# Nanobody designs against a bacterial glutaredoxin

Target glutaredoxin: MPRAILEETHIHAAIRDKVAQQHHDIVAEVSAAVERNAVVVVGMGMNPMCKKARKALDAAGQAHAYLEYGNYFNTWRRRNALKMWTGWATFPMVFVKGTLVGGAQELEALLASGAFKTLLK

Starting nanobody, numbered sequentially: DVQLVESGGGSVQAGGSLRLSCAASGKTDGEYVMGWFRQAPGKEREGVAAGYRGGGIKYYADSVKGRFTVSLDNAENTVYLQMNSLKPEDTALYYCAAVFLDEDGGKDYDDPFYWGQGTQVTVSS

Predicted starting complex, target first:
């Protein structure tokens, strides 16, 4: 079953543009990076799981783009827009050929199983 | 559970210095980030400075870079904020905060903080 998303017809017209434009710039930036790069890691500063994901990709010899948005002490609302967009509640968010595969643990599982290379094709 | 106790606030004239400290007690082993927020009258709370317990990575808000220095004493589980060249706009209630990182590596919980009671800093012109 697809995840639940409140349909636009159930958003009052007076707030529809505000809801649509809330931190749209960060979502657009990540979307553009995902289109341009085979692998993208979207993270936040001071988060060891973001570092772990990048190290796993480096150890596999896999080039990736890294986009970092704030840390535990700032930028909360902007990062929240990414969570609302993807449905993934934590960082990092790892994209492979446009597909969100999850965070560091999910990435490492794909690398260990060999399934990661299949996603690149 | 963790408790955070701030000290070192007070009144100072513009250009002066203050040093805030915050001691953590309770379960403090493991990996964590400690730092400072502030809230001025009529403004939202903002992050000021932070660092890893083990050192290395530090964060400063643009408004305080070059004037404030965060440091951590791991043996005492204490974070310090040295505030130099203070300005009237630095007047705020300063809060100590801590984020404890679990064995899976921290998750982004928008408010996974332990908070102190706050200490007032007042900078007069």
């Amino acid at each position: 079953m697809p995840r639940a998303i409140l349909e636009e017809t159930h958003i009052h017209a007076a707030i529809r543009d505000k809801v649509a434009q809330q931190h749209h710039d960060i979502v657009a930036e990540v979307s553009a990076a995902v289109e341009r790069n085979a692998v993208v890691v979207v993270g936040m500063g001071m988060n060891p799981m973001c570092k772990k994901a990048r190290k796993a990709l480096d150890a596999a010899g896999q080039a990736h783009a890294y986009l970092e948005y704030g840390n535990y002490f700032n930028t909360w609302r902007r990062r929240n827009a990414l969570k609302m967009w993807t449905g993934w509640a934590t960082f990092p968010m790892v994209f492979v050929k446009g597909t969100l595969v999850g965070g560091a643990q999910e990435l490492e599982a794909l690398l260990a199983s060999g399934a990661f290379k299949t996603l690149l094709k | 559970d963790v408790q955070l106790v701030e000290s070192g606030g007070g009144s100072v004239q513009a250009g002066g210095s203050l040093r805030l400290s915050c001691a953590a007690s309770g379960k403090t082993d493991g990996e964590y980030v400690m730092g400072w927020f502030r809230q001025a009258p009529g403004k939202e709370r903002e992050g000021v400075a932070a660092g890893y317990r083990g050192g290395g990575i530090k964060y400063y808000a643009d408004s305080v870079k070059g004037r404030f220095t965060v440091s951590l004493d791991n043996a005492e589980n204490t974070v310090y904020l040295q505030m130099n060249s203070l300005k009237p706009e630095d007047t705020a209630l300063y809060y100590c905060a801590a984020v404890f990182l679990d064995e899976d590596g921290g998750k982004d919980y928008d408010d996974p903080f332990y908070w102190g009671q706050g200490t007032q800093v007042t900078v007069s012109s």

All structures and outcomes here are computed, with no laboratory measurement behind them.

## CDR2 and neighbouring loops

Q: Can I order leucine in place of Tyr52 and proline in place of Tyr59 without risking binding?

A: No, predicted binding drops sharply, and no reliable pose emerges. In the parent sequence, CDR2's Tyr52 packs against target Met46 and hydrogen-bonds to its backbone. Tyr59 covers target Asn71, Phe73 and Asn74, hydrogen-bonding to Asn74. Neither replacement offers an aromatic ring or hydroxyl.

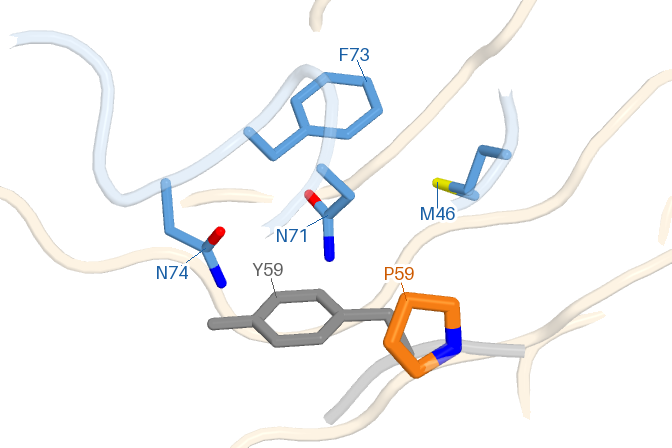
Proline (new, orange) in place of Tyr59 (old, gray), with target Met46, Asn71, Phe73 and Asn74 (blue). Throughout, dashed lines are the polar contacts of just the one model drawn; the text follows the consensus of the predictions, so the two can differ.

Q: Is serine in place of both Tyr59 and Gly105 an upgrade?

A: No, a predicted downgrade. Ser59 hydrogen-bonds to target Asn71 but loses the ring's packing, which probably matters more. CDR3 position 105 shifts from grazing target Pro48 and Met49 to grazing target Gln105.

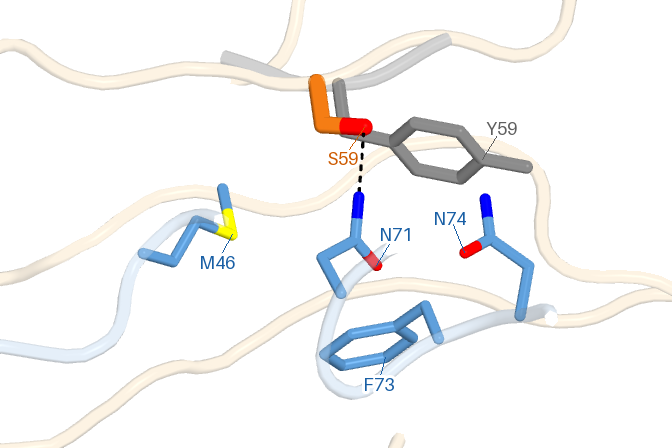
Serine in place of Tyr59, with target Asn71, Phe73 and Asn74.

Q: What happens to binding with alanine in place of Tyr59 and phenylalanine in place of Gly105?

A: It likely falls steeply, and the pose is uncertain. Alanine lacks tyrosine's broad surface, while phenylalanine may burden a loop position that only skimmed the target.

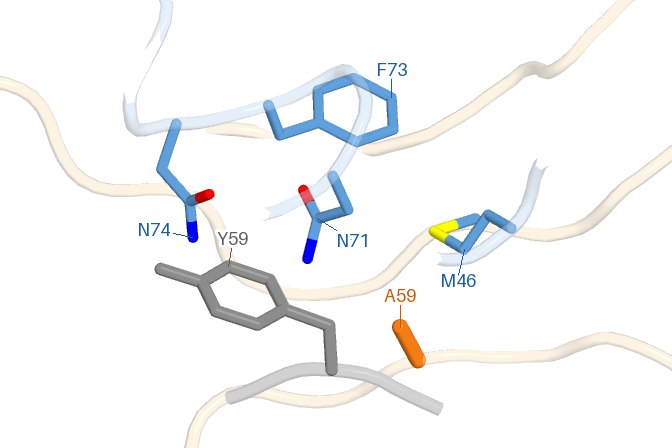
Alanine in place of Tyr59, with target Asn71, Phe73 and Asn74.

Q: What word describes the effect of leucine in place of Ala50 and glutamate in place of Asp108?

A: Decline, predicted to be large, with no dependable pose. CDR2's Ala50 sits against target Phe73, where leucine may not fit. CDR3's Asp108 touches target Met44 and Phe91 and forms salt bridges with Arg79 and Lys83. Glutamate keeps the charge but could misplace it.

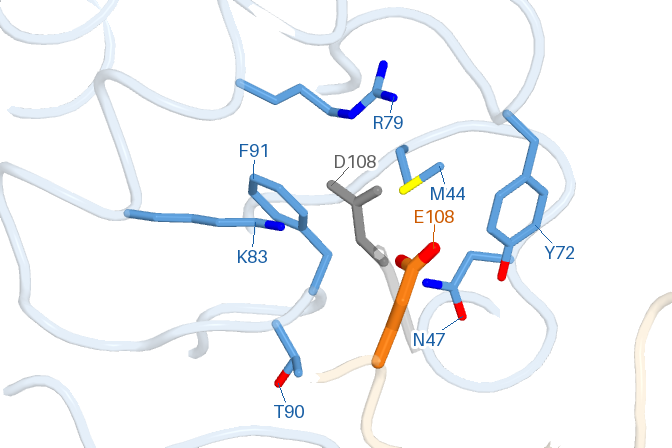
Glutamate in place of Asp108, with target Met44, Arg79, Lys83 and Phe91.

Q: Could tyrosine in place of Gly35 and isoleucine in place of Tyr59 weaken the interaction?

A: Yes, the predicted weakening is severe, leaving the pose unresolved. CDR1's Gly35 lies just beside target Phe73, so a ring could crowd it. Isoleucine is hydrophobic but lacks Tyr59's flat face.

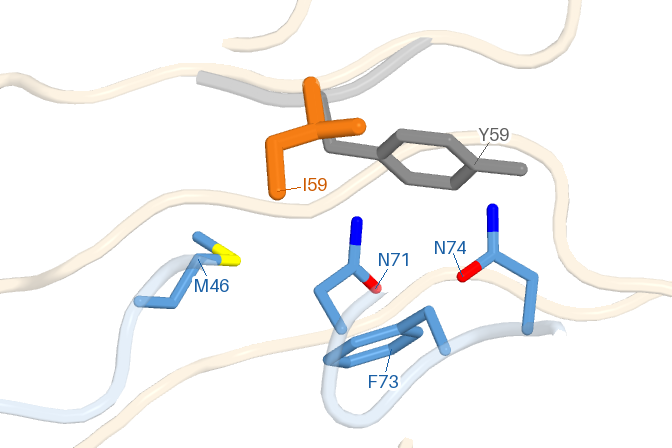
Isoleucine in place of Tyr59, overlaid on the earlier pose, with target Asn71, Phe73 and Asn74.

Q: Do proline in place of Gly51 and isoleucine in place of Gly106 enhance affinity over the parent sequence?

A: No, predicted affinity is greatly diminished, without a trustworthy pose. Gly51 brushes target Met46, and Gly106 skims target Asn47, Pro48, Met49 and Tyr72. Such light contacts explain little, though both replacements restrict backbone freedom.

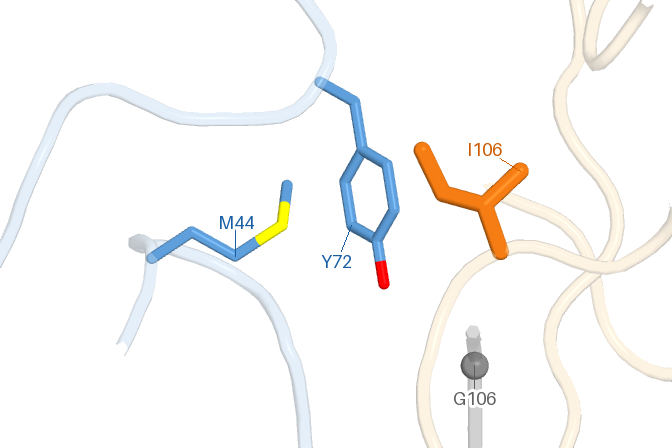
Isoleucine in place of Gly106, overlaid on the earlier pose, with target Met44 and Tyr72.

Q: Can I safely order glutamate in place of Tyr52 and glycine in place of Val99?

A: No, expect much weaker binding, with no settled pose. Glutamate brings charge to the position facing nonpolar target Met46, while glycine removes the CDR3 side chain resting on target Tyr72.

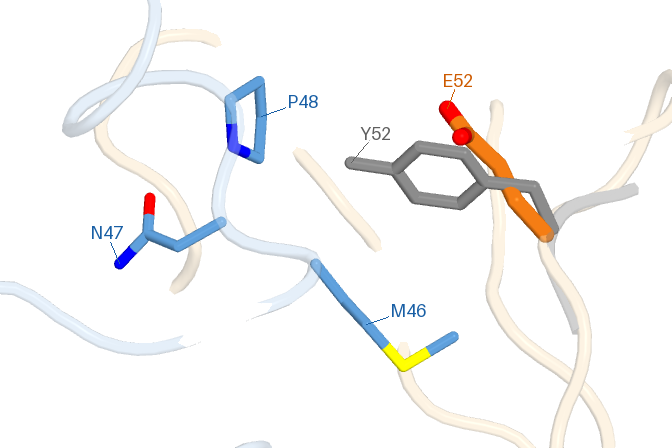
Glutamate in place of Tyr52, overlaid on the earlier pose, with target Met46, Asn47 and Pro48.

## CDR3 and binder position 35

Q: Is phenylalanine in place of Leu101, with glycine in place of Asp111, an upgrade?

A: Yes, a large predicted upgrade, and this design becomes the parent sequence. Phe101 meets target Pro48 and Tyr72 as leucine did, perhaps fitting their rings better. Position 111 remains peripheral, brushing target Trp76 and now Tyr72. Elsewhere, target Lys51 gains a salt bridge from binder Glu31 and a backbone hydrogen bond from Gly54, while binder Ala97 packs against target Phe73. Neither replacement can be credited alone.

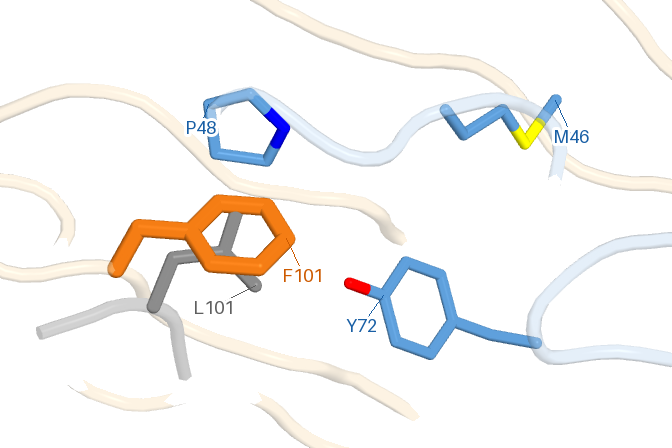
Phenylalanine in place of Leu101, with target Met46, Pro48 and Tyr72.

Q: What happens to binding with leucine in place of Gly35 and tryptophan in place of Gly111?

A: It likely goes far down. Leu35 presses against target Tyr72 and Phe73, and Trp111 against target Trp76, but the pose shifts. Binder Val33 leaves target Met46 and Phe73, and Glu31 loses its salt bridge. The added bulk seems to displace the binder.

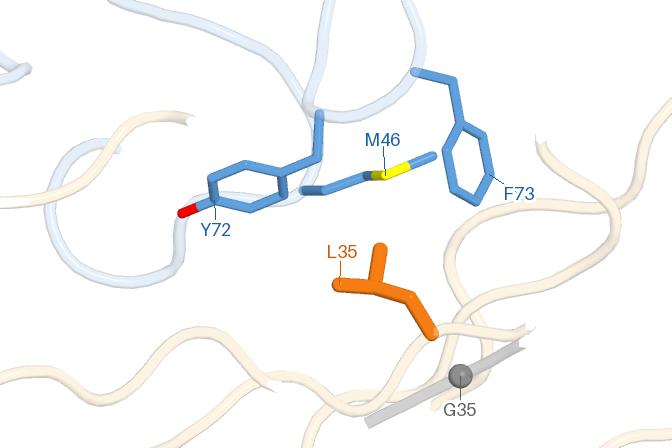
Leucine in place of Gly35, with the old binder overlaid on the new pose beside target Met46, Tyr72 and Phe73.

Q: What word sums up glutamine in place of Gly35 with leucine in place of Tyr109?

A: Decline, a steep one in the prediction, with no credible pose. Tyr109 only skirts target Met44 and Tyr72, so crowding of target Phe73 by Gln35 is the likelier cause.

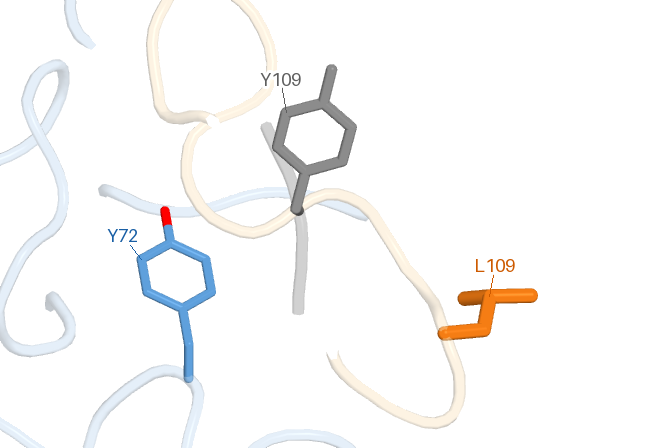
Leucine in place of Tyr109, overlaid on the earlier pose, with target Tyr72.

Q: Could arginine in place of Lys58 and threonine in place of Asp110 weaken the interaction?

A: Unlikely; predicted binding stays similar, and the parent sequence is retained. Arg58 grazes target Met46 as lysine did. Thr110 gives up a salt bridge to target Lys83 and a backbone hydrogen bond to target Trp76, suggesting both are dispensable here.

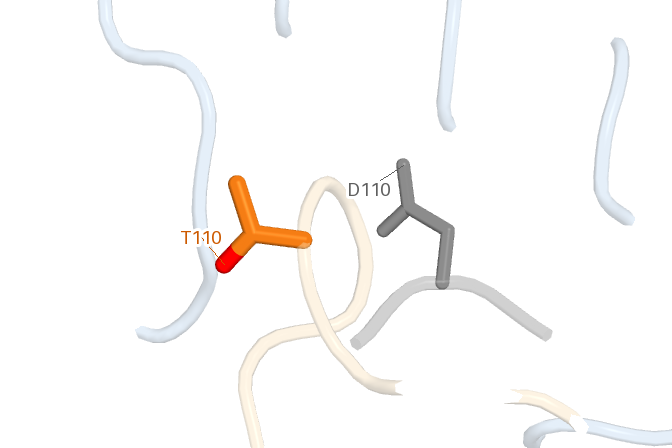
Threonine in place of Asp110, with the old binder overlaid on the new pose and no target residue close enough to draw.

Q: Does leucine in place of both Gly35 and Tyr109 enhance affinity?

A: No, computed affinity is much diminished. Leu109 makes only glancing contacts, while Leu35 packs against target Phe73. The pose shifts and binder Val33 and Glu31 lose their partners, as in the other Leu35 design, which implicates position 35.

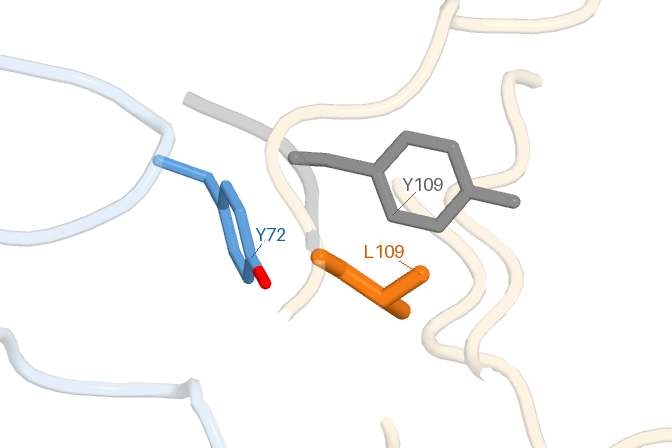
Leucine in place of Tyr109, with target Tyr72.

## The loops around the target's Met46 and Tyr72

Q: Can I order asparagine in place of Val33 and tyrosine in place of Asp110 without losing binding?

A: No, binding likely drops a long way. CDR1's Asn33 keeps valine's contacts with target Met46 and Phe73 and adds a hydrogen bond to Met46's backbone. Tyr110 loses aspartate's bonds and merely brushes target Trp76. Both links to target Lys51 also disappear. Since the Thr110 design held steady, polarity at 33 or bulk at 110 seems likelier to blame than the lost charge.

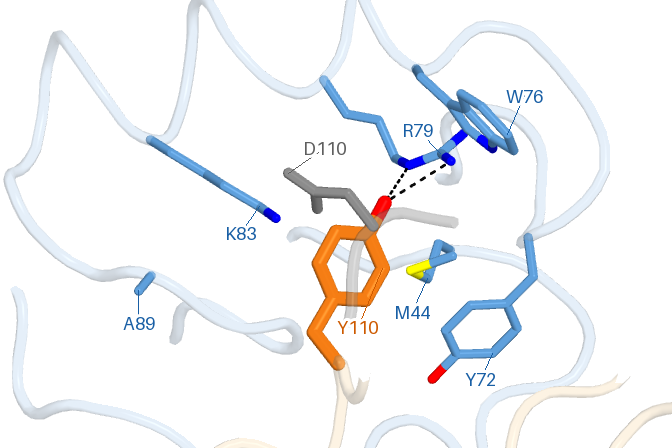
Tyrosine in place of Asp110, with the old binder overlaid on the new pose near target Trp76, Arg79 and Lys83.

Q: Is serine in place of Ile57, with glutamate in place of Tyr109, an upgrade?

A: Yes, a predicted upgrade, carried forward as the parent sequence. CDR2's Ser57 only grazes target Met46, where isoleucine packed, and Glu109 keeps a light touch on target Tyr72 while leaving Met44. Binder Asp110 loses its hydrogen bond to target Trp76. The contacts do not explain the gain.

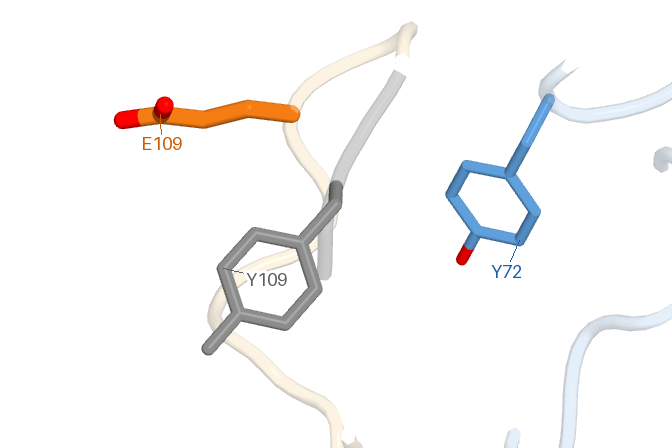
Glutamate in place of Tyr109, with target Tyr72.

Q: What happens to binding with isoleucine in place of Glu31 and proline in place of Asp108?

A: It likely goes down sharply. Isoleucine cannot form the salt bridge to target Lys51. Asp108 touches the target only lightly in this parent sequence, but proline may reshape CDR3, since binder Phe101 loses its packing against target Tyr72.

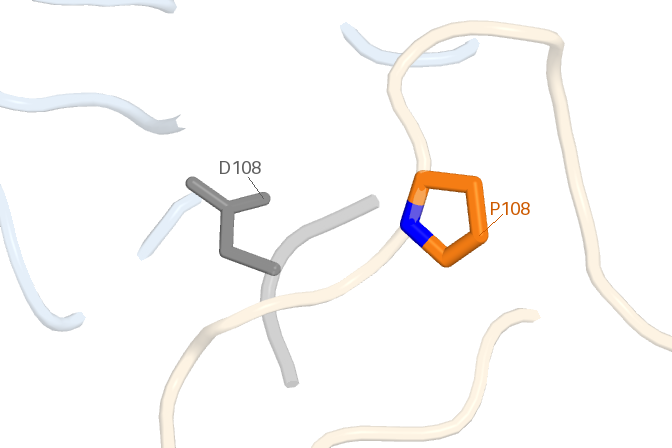
Proline in place of Asp108, with the old binder overlaid on the new pose and no target residue close enough to draw.

Q: What word describes arginine in place of Tyr52 with leucine in place of Val99?

A: Decline, according to the prediction. Leu99 still meets target Tyr72, but Arg52 only skims target Met46 and Pro48. Both links to target Lys51 vanish, possibly because arginine brings a like charge nearby.

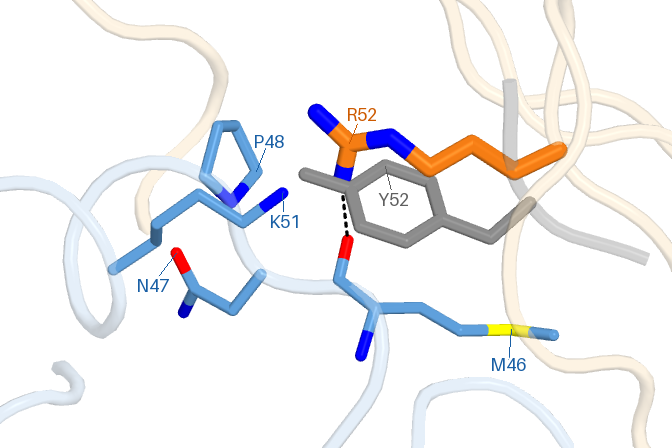
Arginine in place of Tyr52, with target Met46, Pro48 and Lys51.

Q: Could serine in place of Val99 and glutamine in place of Gly106 weaken the interaction?

A: Yes, probably by a lot. Ser99 trades packing against target Tyr72 for a hydrogen bond to target Phe73's backbone, and Gln106 loses glycine's slight contact with target Met49. The pose shifts and both Lys51 links break, so the new bond appears poor compensation.

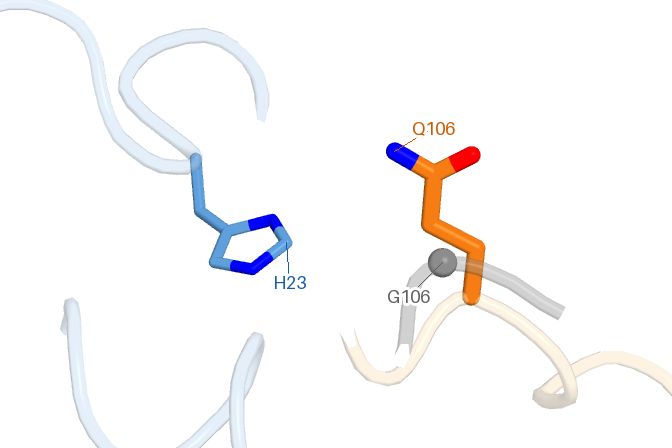
Glutamine in place of Gly106, with the old binder overlaid on the new pose beside target His23.

## The whole interface

The best design carries Ser57, Phe101, Glu109 and Gly111. It is predicted to bind far better than the start, with a confidently modelled interface.

Final sequence: DVQLVESGGGSVQAGGSLRLSCAASGKTDGEYVMGWFRQAPGKEREGVAAGYRGGGSKYYADSVKGRFTVSLDNAENTVYLQMNSLKPEDTALYYCAAVFFDEDGGKDEDGPFYWGQGTQVTVSS

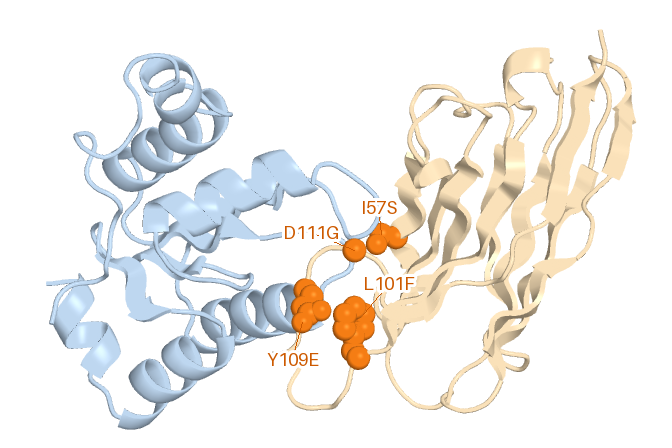
The final complex, with the target pale blue, the binder pale orange and changed side chains as orange spheres.

The predictions favor close nonpolar packing around target Met46, Pro48, Tyr72 and Phe73. Binder Val33, Phe37, Ala50 and Ala97 surround Phe73, with Gly35 apparently leaving it room. They also favor tyrosine at 52 against target Met46, tyrosine at 59 across target Asn71, Phe73 and Asn74, valine at 99 against target Tyr72, and phenylalanine at 101 against target Pro48 and Tyr72.

Among polar contacts, the predictions favor acidic Glu31 and the Gly54 backbone meeting target Lys51, while Asp110's salt bridge to target Lys83 looks optional. Because replacements came in pairs, these assignments are inferences. The changes that appear best avoided are bulk at binder positions 35, 50 and 106, proline at 51 or 108, loss of either CDR2 tyrosine, and trading nonpolar packing for a lone hydrogen bond.